# A nanobody against an Asp23/Gls24 family protein

The target was an envelope stress response protein of the Asp23/Gls24 family, from Microbacterium sp. Its site for the nanobody consisted of a β-strand and the face of a neighbouring helix.

Target sequence: MSDLEPLARRVDDALRAVDGVVDVYAARPLAARVLRTTLDADAPLSAVTENTDGLTVEVSIGVTDASPSVDTARRAAIAVGEALGGTPASLTVRVSRVVRDAGAVGAGGVA

Starting nanobody: QVQLQESGGGLVQAGGSLRLSCAASGYTSSIDSMGWYRQAPGKEREFVAAILGVNVLIYADSVKGRFTISRDNAKNTVYLQMNSLKPEDTAVYYCAAETKGPDSPQYWGQGTQVTVSS

A model of the two together, with the target as the first chain:
């Protein structure tokens, strides 16, 4: 039972709604893997922890190659900030995969 | 306007570490973000890491926890600590800054060479 799990789920949902984000990955893969296999298959993928200085939030996303990864990550950071409701936080965004636009044959991200 | 000067590049063996620095000067109060890109010969310039504002750190897939971006207390210098270096990290590393404003102009340093030998 953790008061931060609803925040982490809101963060996951916010990331999935960002244009250019195609997937959300476990920010802490070992811990998330244990939770999914033993307790809760729907455990949040993003990590939210409370420290003396506020929240620490870690996210891992896959992005399309249709936009520069930094721009998509910037939009993701804004969305996470909104999901946290203005609570002070340090945020780390890891772009863990860059993928070609799904469903488009011959679509190249080369520009 | 804003000038950026990289330093800290060099030759290092695989598995080693380097720390890059980027000092900003000029109208530094206008800087909204600073970060690092790299370009290997024959490849496109790729994003490595950035600091946006005060508390947002962004990292590319290729550096998966091996690199850490940070800034000093004055917020005019950013660092890239590169650990567990691999030959594929060989590139010219560029510091970049974006300023506040509707156009968000970008400024670039001249780059510093990092070479990782096997």
């Amino acid at each position: 039972m953790s008061d931060l799990e609803p925040l982490a789920r809101r963060v996951d949902d916010a990331l999935r709604a960002v244009d250019g984000v195609v997937d959300v990955y476990a920010a802490r893969p070992l811990a998330a893997r244990v939770l999914r296999t033993t307790l809760d298959a729907d455990a949040p993928l993003s990590a939210v922890t409370e420290n003396t200085d506020g929240l620490t939030v870690e996210v891992s996303i896959g992005v399309t190659d249709a936009s520069p990864s930094v721009d998509t990550a910037r939009r993701a950071a804004i969305a996470v900030g909104e999901a946290l409701g203005g609570t002070p936080a340090s945020l780390t965004v890891r772009v863990s995969r860059v993928v070609r636009d799904a469903g488009a044959v011959g679509a190249g991200g080369v520009a | 306007q804003v000038q950026l000067q990289e330093s800290g590049g060099g030759l290092v063996q695989a598995g080693g570490s380097l720390r890059l620095s980027c000092a900003a000067s000029g109208y530094t109060s206008s800087i909204d973000s600073m970060g690092w890109y790299r370009q290997a010969p024959g490849k496109e310039r790729e994003f490595v890491a950035a600091i946006l504002g005060v508390n947002v750190l962004i990292y590319a897939d290729s550096v998966k926890g091996r690199f850490t971006i940070s800034r000093d207390n004055a917020k005019n210098t950013v660092y890239l600590q590169m650990n567990s270096l691999k030959p594929e990290d060989t590139a010219v590393y560029y510091c970049a800054a974006e300023t506040k404003g509707p156009d968000s102009p970008q400024y670039w340093g001249q780059g510093t060479q990092v070479t990782v030998s096997s």

Every structure and every effect on binding was computed by a predictive model, and none was measured. Residues are numbered sequentially along each chain, not by an antibody scheme.

At the start, the binder's CDR2 ran alongside the target strand, with N55, L57, Y59 and framework residue D61 making backbone hydrogen bonds along target L91, V93 and V95. Binder F47, L52, V56 and I58 rested against the helix, and E98 in CDR3 formed a salt bridge with target R74. Each round changed the best design so far and was judged against it.

## CDR2 between strand and helix

Round 1 changed I to L at position 58, and computed binding went down sharply. Isoleucine had sat against target A73 and V93, bridging helix and strand, whereas the leucine variant could not be placed with confidence. The two side chains are equal in size but branch at different carbons, so shape may have mattered in this setting.

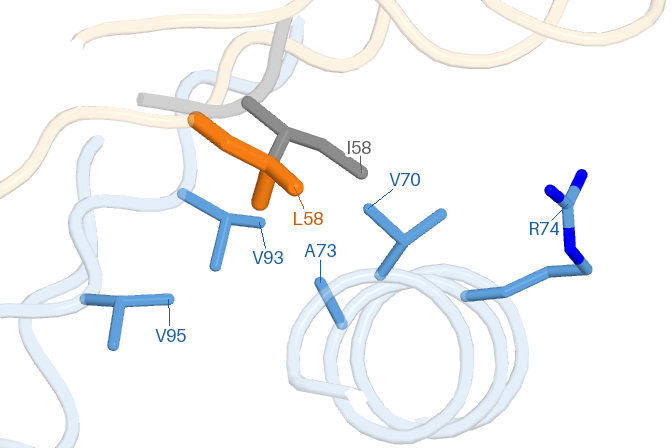
I to L at position 58, with the old side chain in gray, the new one in orange, and target V70, A73, R74, V93 and V95 in blue. Here and below, any dashes link polar atoms that lie close in one sampled model; only those that persist from model to model count as bonds in the text.

In round 2, V to T at position 56 left predicted binding about the same. Valine had touched target A77 and L91, while threonine, similar in shape but more polar, touched only L91. Losing A77 apparently cost little, but with no gain the change was not kept.

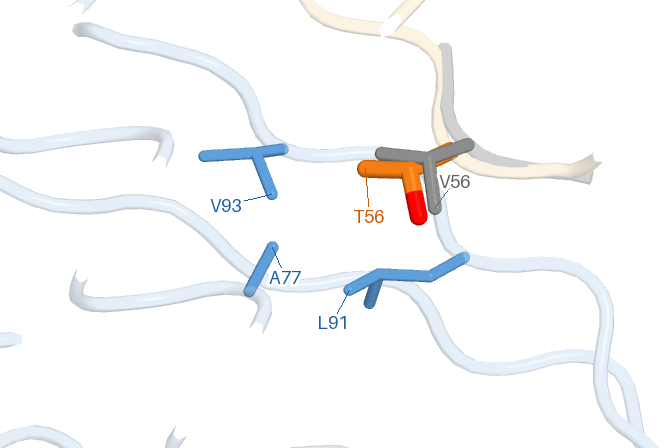
V to T at position 56, beside target A77, L91 and V93.

Round 3 tried N to S at position 55, and the variant was predicted to bind more weakly. Asparagine had hydrogen-bonded to the backbone of target A89 while its own backbone paired with L91. Serine may have been too short to serve as well, although no reliable model of the complex emerged to show this.

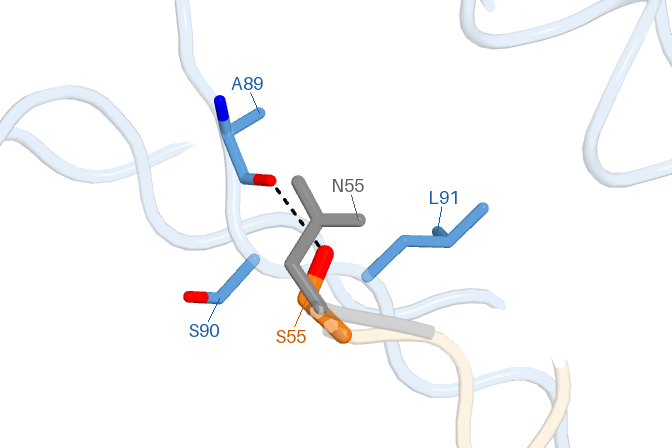
N to S at position 55, near target A89, S90 and L91.

## The helix and the loops around it

Round 4 changed E to R at position 98, and computed binding went up. Glutamate had formed a salt bridge with target R74, and arginine formed one with target D71 instead. The helix offered both charges, and the longer arginine may have reached its partner more comfortably. This became the best design so far.

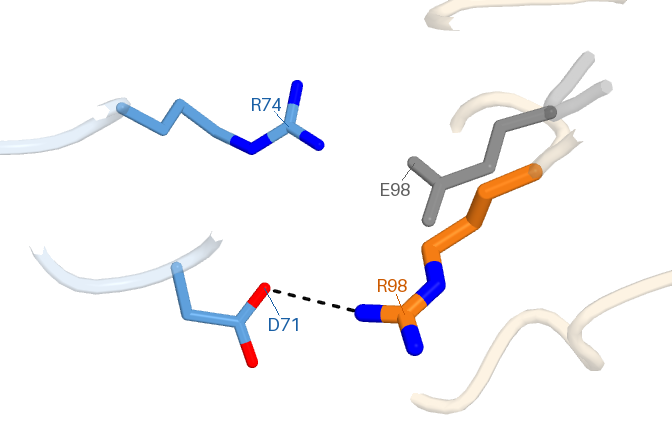
E to R at position 98, with target D71 and R74.

With R98 in place, round 5 repeated I to L at position 58. The result was predicted to bind much more weakly. Isoleucine's fit against target A73 and V93 again gave way to an uncertain placement, so the new arginine was not enough to accommodate leucine.

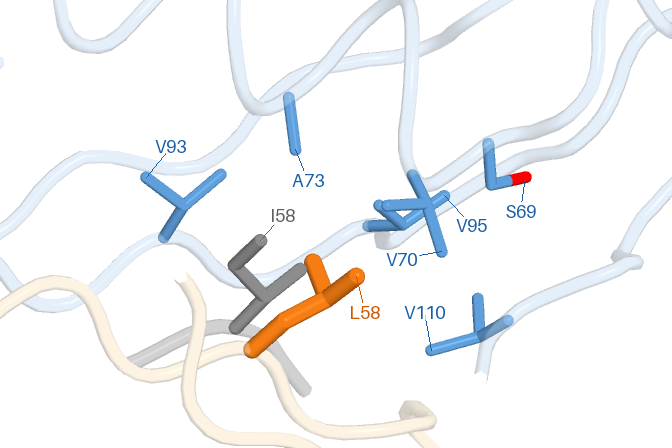
I to L at position 58, among target residues including V70, A73, V93 and V95.

Round 6 changed S to K at position 33, in CDR1, and computed binding fell steeply. Serine had only grazed target R74, and the lysine variant had no dependable binding arrangement. A long, positive side chain may have crowded or repelled that arginine.

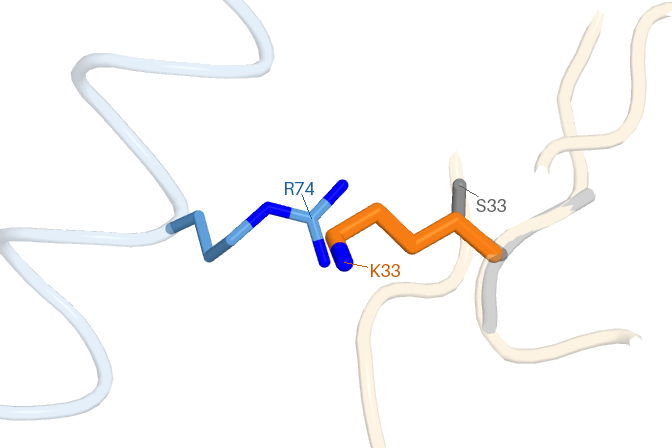
S to K at position 33, laid onto the earlier design's pose near target R74.

Round 7 combined L to E at position 52, I to L at position 58, P to S at position 102 and D to P at position 103. This design was predicted to bind much more tightly, and all four changes were carried forward.

Binder L52 had simply leaned on target R74, whereas E52 kept that contact and added a salt bridge. L58 met R74 as well as A73 and V93. Position 102 had no lasting contact before or after, and position 103 now brushed target D71 and R74. Elsewhere, binder Y59 gained contact with target R94, and binder D61 with V95. Binder R98 gave up its salt bridge with D71 and lay against R74, binder D32 lost a salt bridge with R74, and binder V56 left A77.

Better charge pairing at position 52 was a plausible contributor, but no single change could be credited. Leucine at 58, damaging on its own, was at least tolerated in this company.

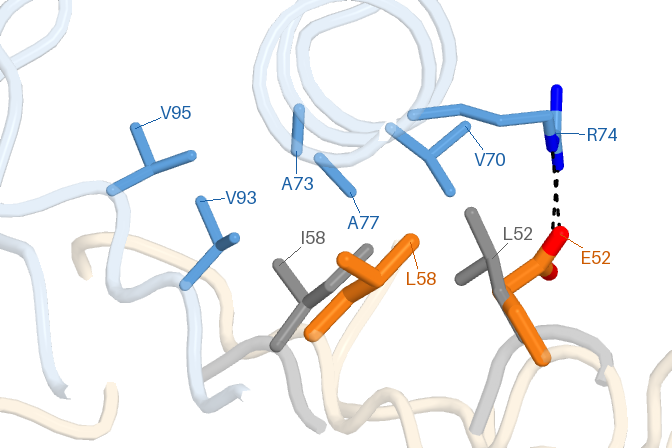
I to L at position 58 and L to E at position 52, with target V70, A73, R74, A77, V93 and V95.

In round 8, Q to K at position 106 made no appreciable difference to computed binding. Neither side chain held a contact with the target, so the added charge presumably had little to act on. Glutamine stayed.

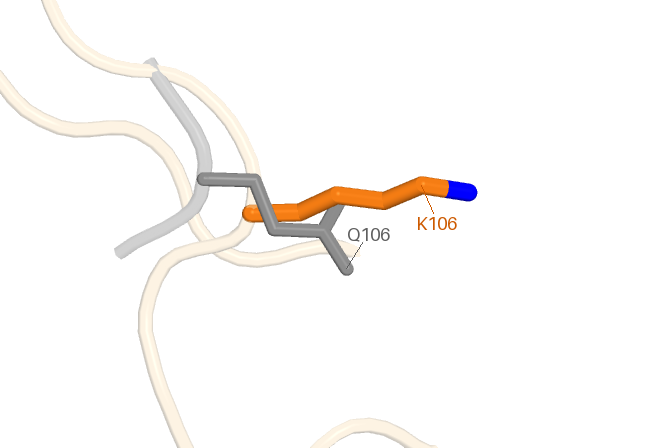
Q to K at position 106, with no target residue near enough to draw.

## Along the paired strands

Round 9 brought together M to I at position 34, E to I at position 52, V to I at position 56 and L to V at position 58. Computed binding dropped a long way, and the variant could not be positioned reliably. M34 had made no regular contact, but E52 had paired with target R74, V56 had touched L91, and L58 had met A73, R74 and V93. Removing the negative charge and reshaping the packing could each have hurt.

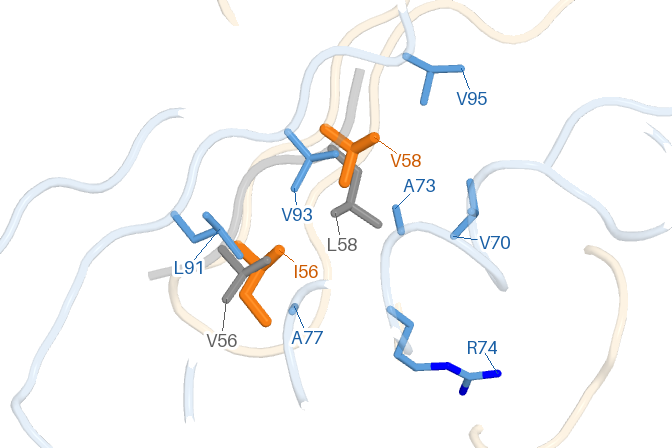
L to V at position 58 and V to I at position 56, with target residues including A73, R74, A77, L91 and V93.

Round 10 changed Y to H at position 59, giving a design predicted to bind far more weakly. Tyrosine had lain across target T92 and R94 while its backbone paired with V93 and V95. Histidine's smaller, more polar ring may have covered that surface poorly, though the modelled complex was too uncertain to tell.

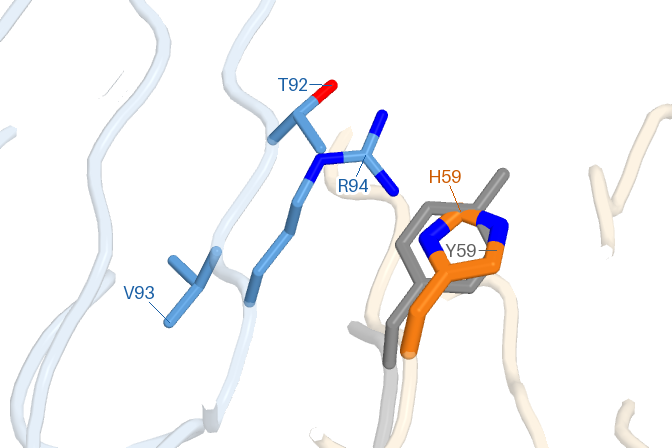
Y to H at position 59, laid onto the earlier design's pose beside target T92, V93 and R94.

Round 11 returned to V to T at position 56, and computed binding rose. Both residues rested on target L91, so the contacts did not explain the gain. With the A77 contact already gone, a partly polar side chain may have suited the position better. A change that had been neutral in round 2 now entered the best design so far.

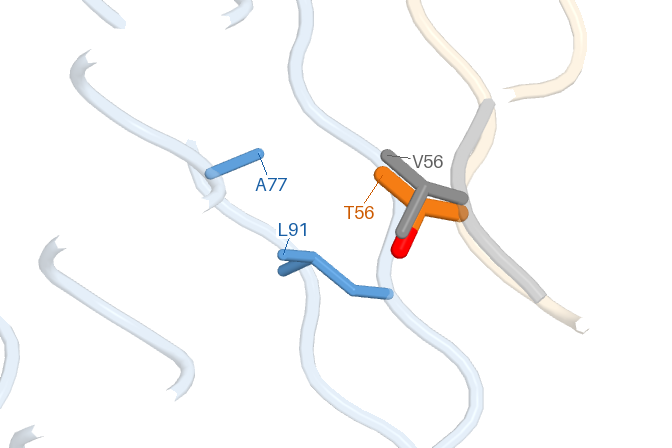
V to T at position 56, next to target A77 and L91.

In round 12, T to I at position 56 sent computed binding down heavily. Threonine had fitted against target L91, but no trustworthy pose was found with isoleucine. Since valine had been tolerated, extra bulk was a likelier cause than loss of the hydroxyl alone.

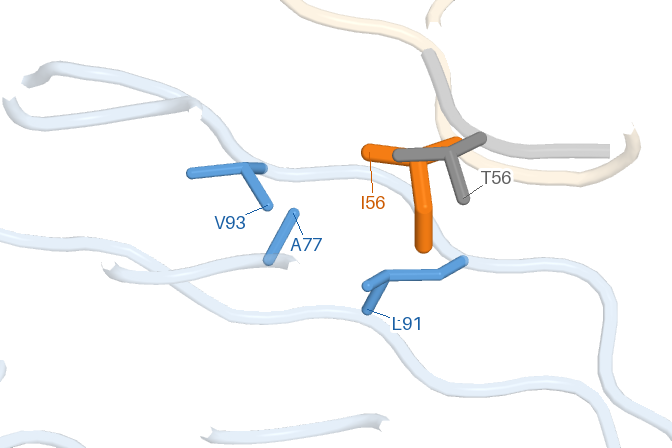
T to I at position 56, laid onto the earlier design's pose with target A77, L91 and V93.

## CDR3 and CDR2 across the site

Round 13 changed R to N at position 98, and the variant was predicted to bind much more weakly. Arginine had lain against target R74 despite their like charges. Asparagine scarcely reached it, and binder L58 lost its R74 contact too. Arginines can stack their flat ends, and such packing may have outweighed the repulsion, especially with binder E52 supplying a countercharge.

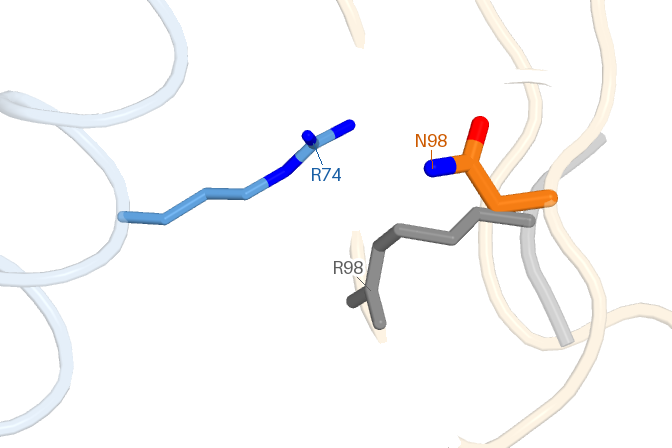
R to N at position 98, opposite target R74.

Round 14 tried N to L at position 55, and computed binding went down. Backbone pairing with target L91 survived, but the side chain's contact shifted from S90 to A89. Taken with the serine result, this suggested that both the length and the polar amide of asparagine suited this end of the strand.

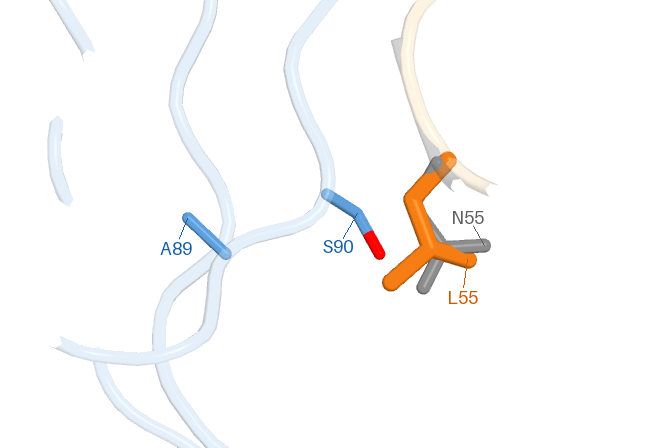
N to L at position 55, with target A89 and S90.

Round 15 combined T to I at position 56, L to F at position 57, L to I at position 58 and P to L at position 103. Predicted binding was far weaker. I56 reached target A77 as well as L91, but F57 lost T92 while keeping its backbone bonds, and I58 retained only A73. L103 skimmed D71 and R74, as proline had. Binder Y59 also lost its packing against target R94, and binder D61 against V95. The strand appeared less well covered, though blame could not be assigned to one change.

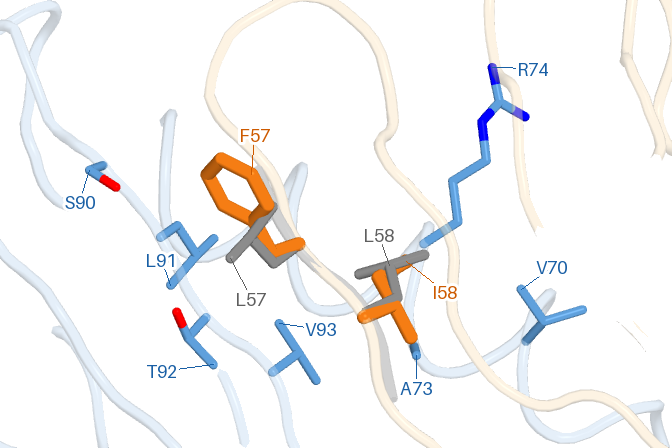
L to I at position 58 and L to F at position 57, with target residues including A73, R74, T92 and V93.

Round 16 changed T to V at position 56, L to F at position 58, Y to W at position 59 and P to L at position 103. Computed binding went down greatly, and the complex could not be modelled with confidence. Beforehand, T56 had touched target L91, L58 had bridged helix and strand, Y59 had covered T92 and R94, and P103 had grazed the helix. Enlarging neighbours 58 and 59 together may have disturbed the strand pairing, but the other changes could have contributed.

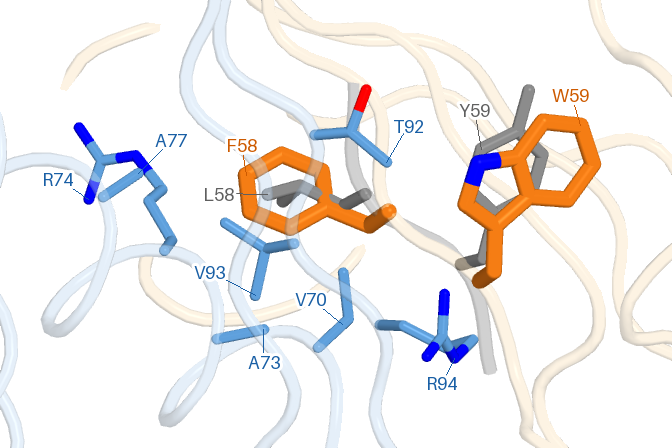
Y to W at position 59 and L to F at position 58, with target residues including A73, R74, T92, V93 and R94.

With P to I at position 103, the design in round 17 was predicted to bind more weakly. Both residues made only glancing contact with target D71 and R74, which left the loss unexplained. Proline restricts the backbone and may have helped hold CDR3 in shape.

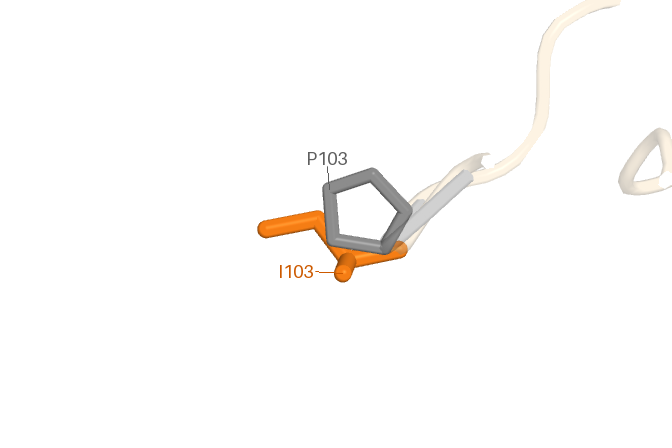
P to I at position 103, with no target residue close enough to be shown.

Round 18 changed L to F at position 58 alone, and computed binding declined. Phenylalanine kept leucine's contacts with target A73, R74 and V93 and added A77, while binder N55 gained a hydrogen bond to target S90. These additions did not account for the result. The rigid ring may have fitted with some strain, since touching more residues need not mean fitting better.

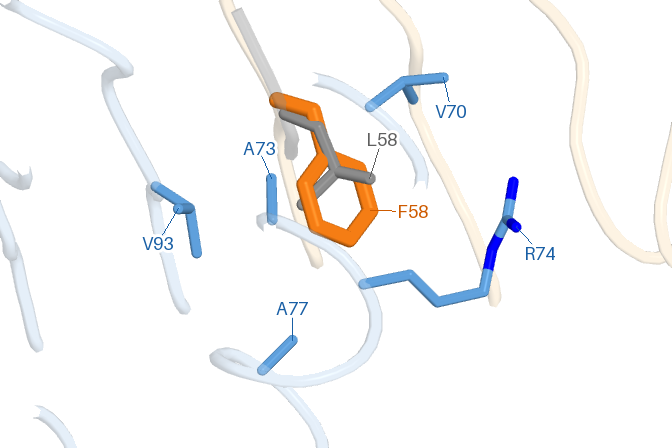
L to F at position 58, among target V70, A73, R74, A77 and V93.

In round 19, R to Q at position 98 caused a large fall in computed binding. Glutamine only brushed target R74, where arginine had packed, and binder L58 lost its contact with R74. A new hydrogen bond from binder N55 to target S90 did not compensate. As with asparagine, a shorter, neutral side chain seemed unable to support the packing around R74.

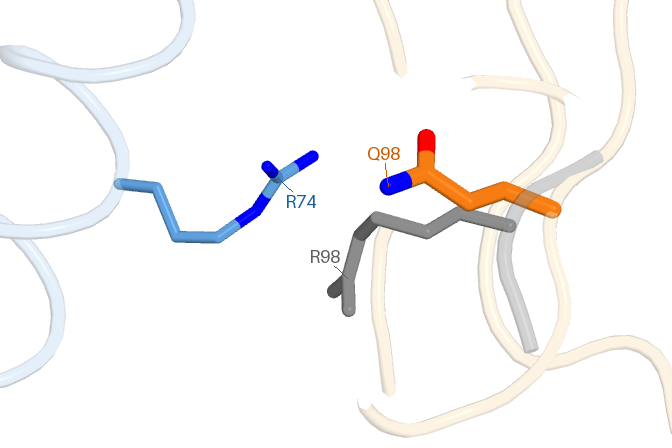
R to Q at position 98, beside target R74.

## The interface as a whole

The best design overall came from round 11 and was predicted to bind far more tightly than the starting nanobody. It carried L to E at position 52, V to T at position 56, I to L at position 58, E to R at position 98, P to S at position 102 and D to P at position 103.

Final nanobody: QVQLQESGGGLVQAGGSLRLSCAASGYTSSIDSMGWYRQAPGKEREFVAAIEGVNTLLYADSVKGRFTISRDNAKNTVYLQMNSLKPEDTAVYYCAARTKGSPSPQYWGQGTQVTVSS

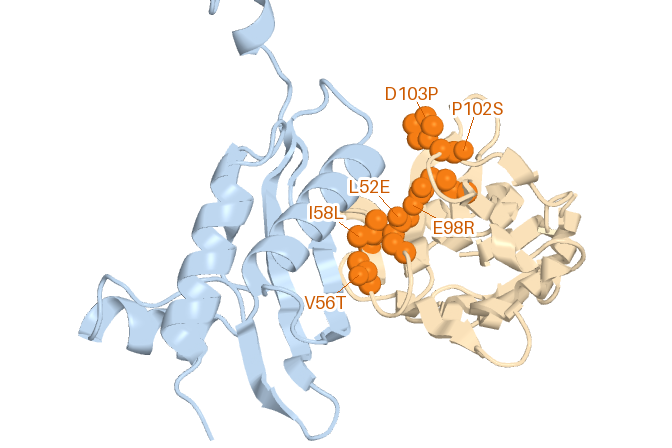
The final complex, with the target in pale blue, the binder in pale orange, and side chains that differ from the start as orange spheres.

Along the target strand, the predictions favored a binder that paired its backbone with L91, V93 and V95 through positions 55, 57, 59 and 61. Side chains mattered there too: asparagine at 55 beside target S90, a compact threonine at 56 against L91, and tyrosine at 59 over T92 and R94. Leucine at 57 lay on target T92, though it was never changed alone.

On the helix, the favored design surrounded target R74 with glutamate at 52, leucine at 58 and a long arginine at 98, while the unchanged binder F47 covered target V70. The glutamate and leucine arrived together with the changes at 102 and 103, and without those companions isoleucine was much preferred at 58. Proline did better than isoleucine at 103 despite making little contact.

The predictions argued against lysine at 33, serine or leucine at 55, isoleucine at 56, phenylalanine at 58, histidine at 59 and the neutral amides at 98. They favored close-fitting side chains along the paired strands and a well-packed R74 on the target, with each choice judged alongside its neighbours.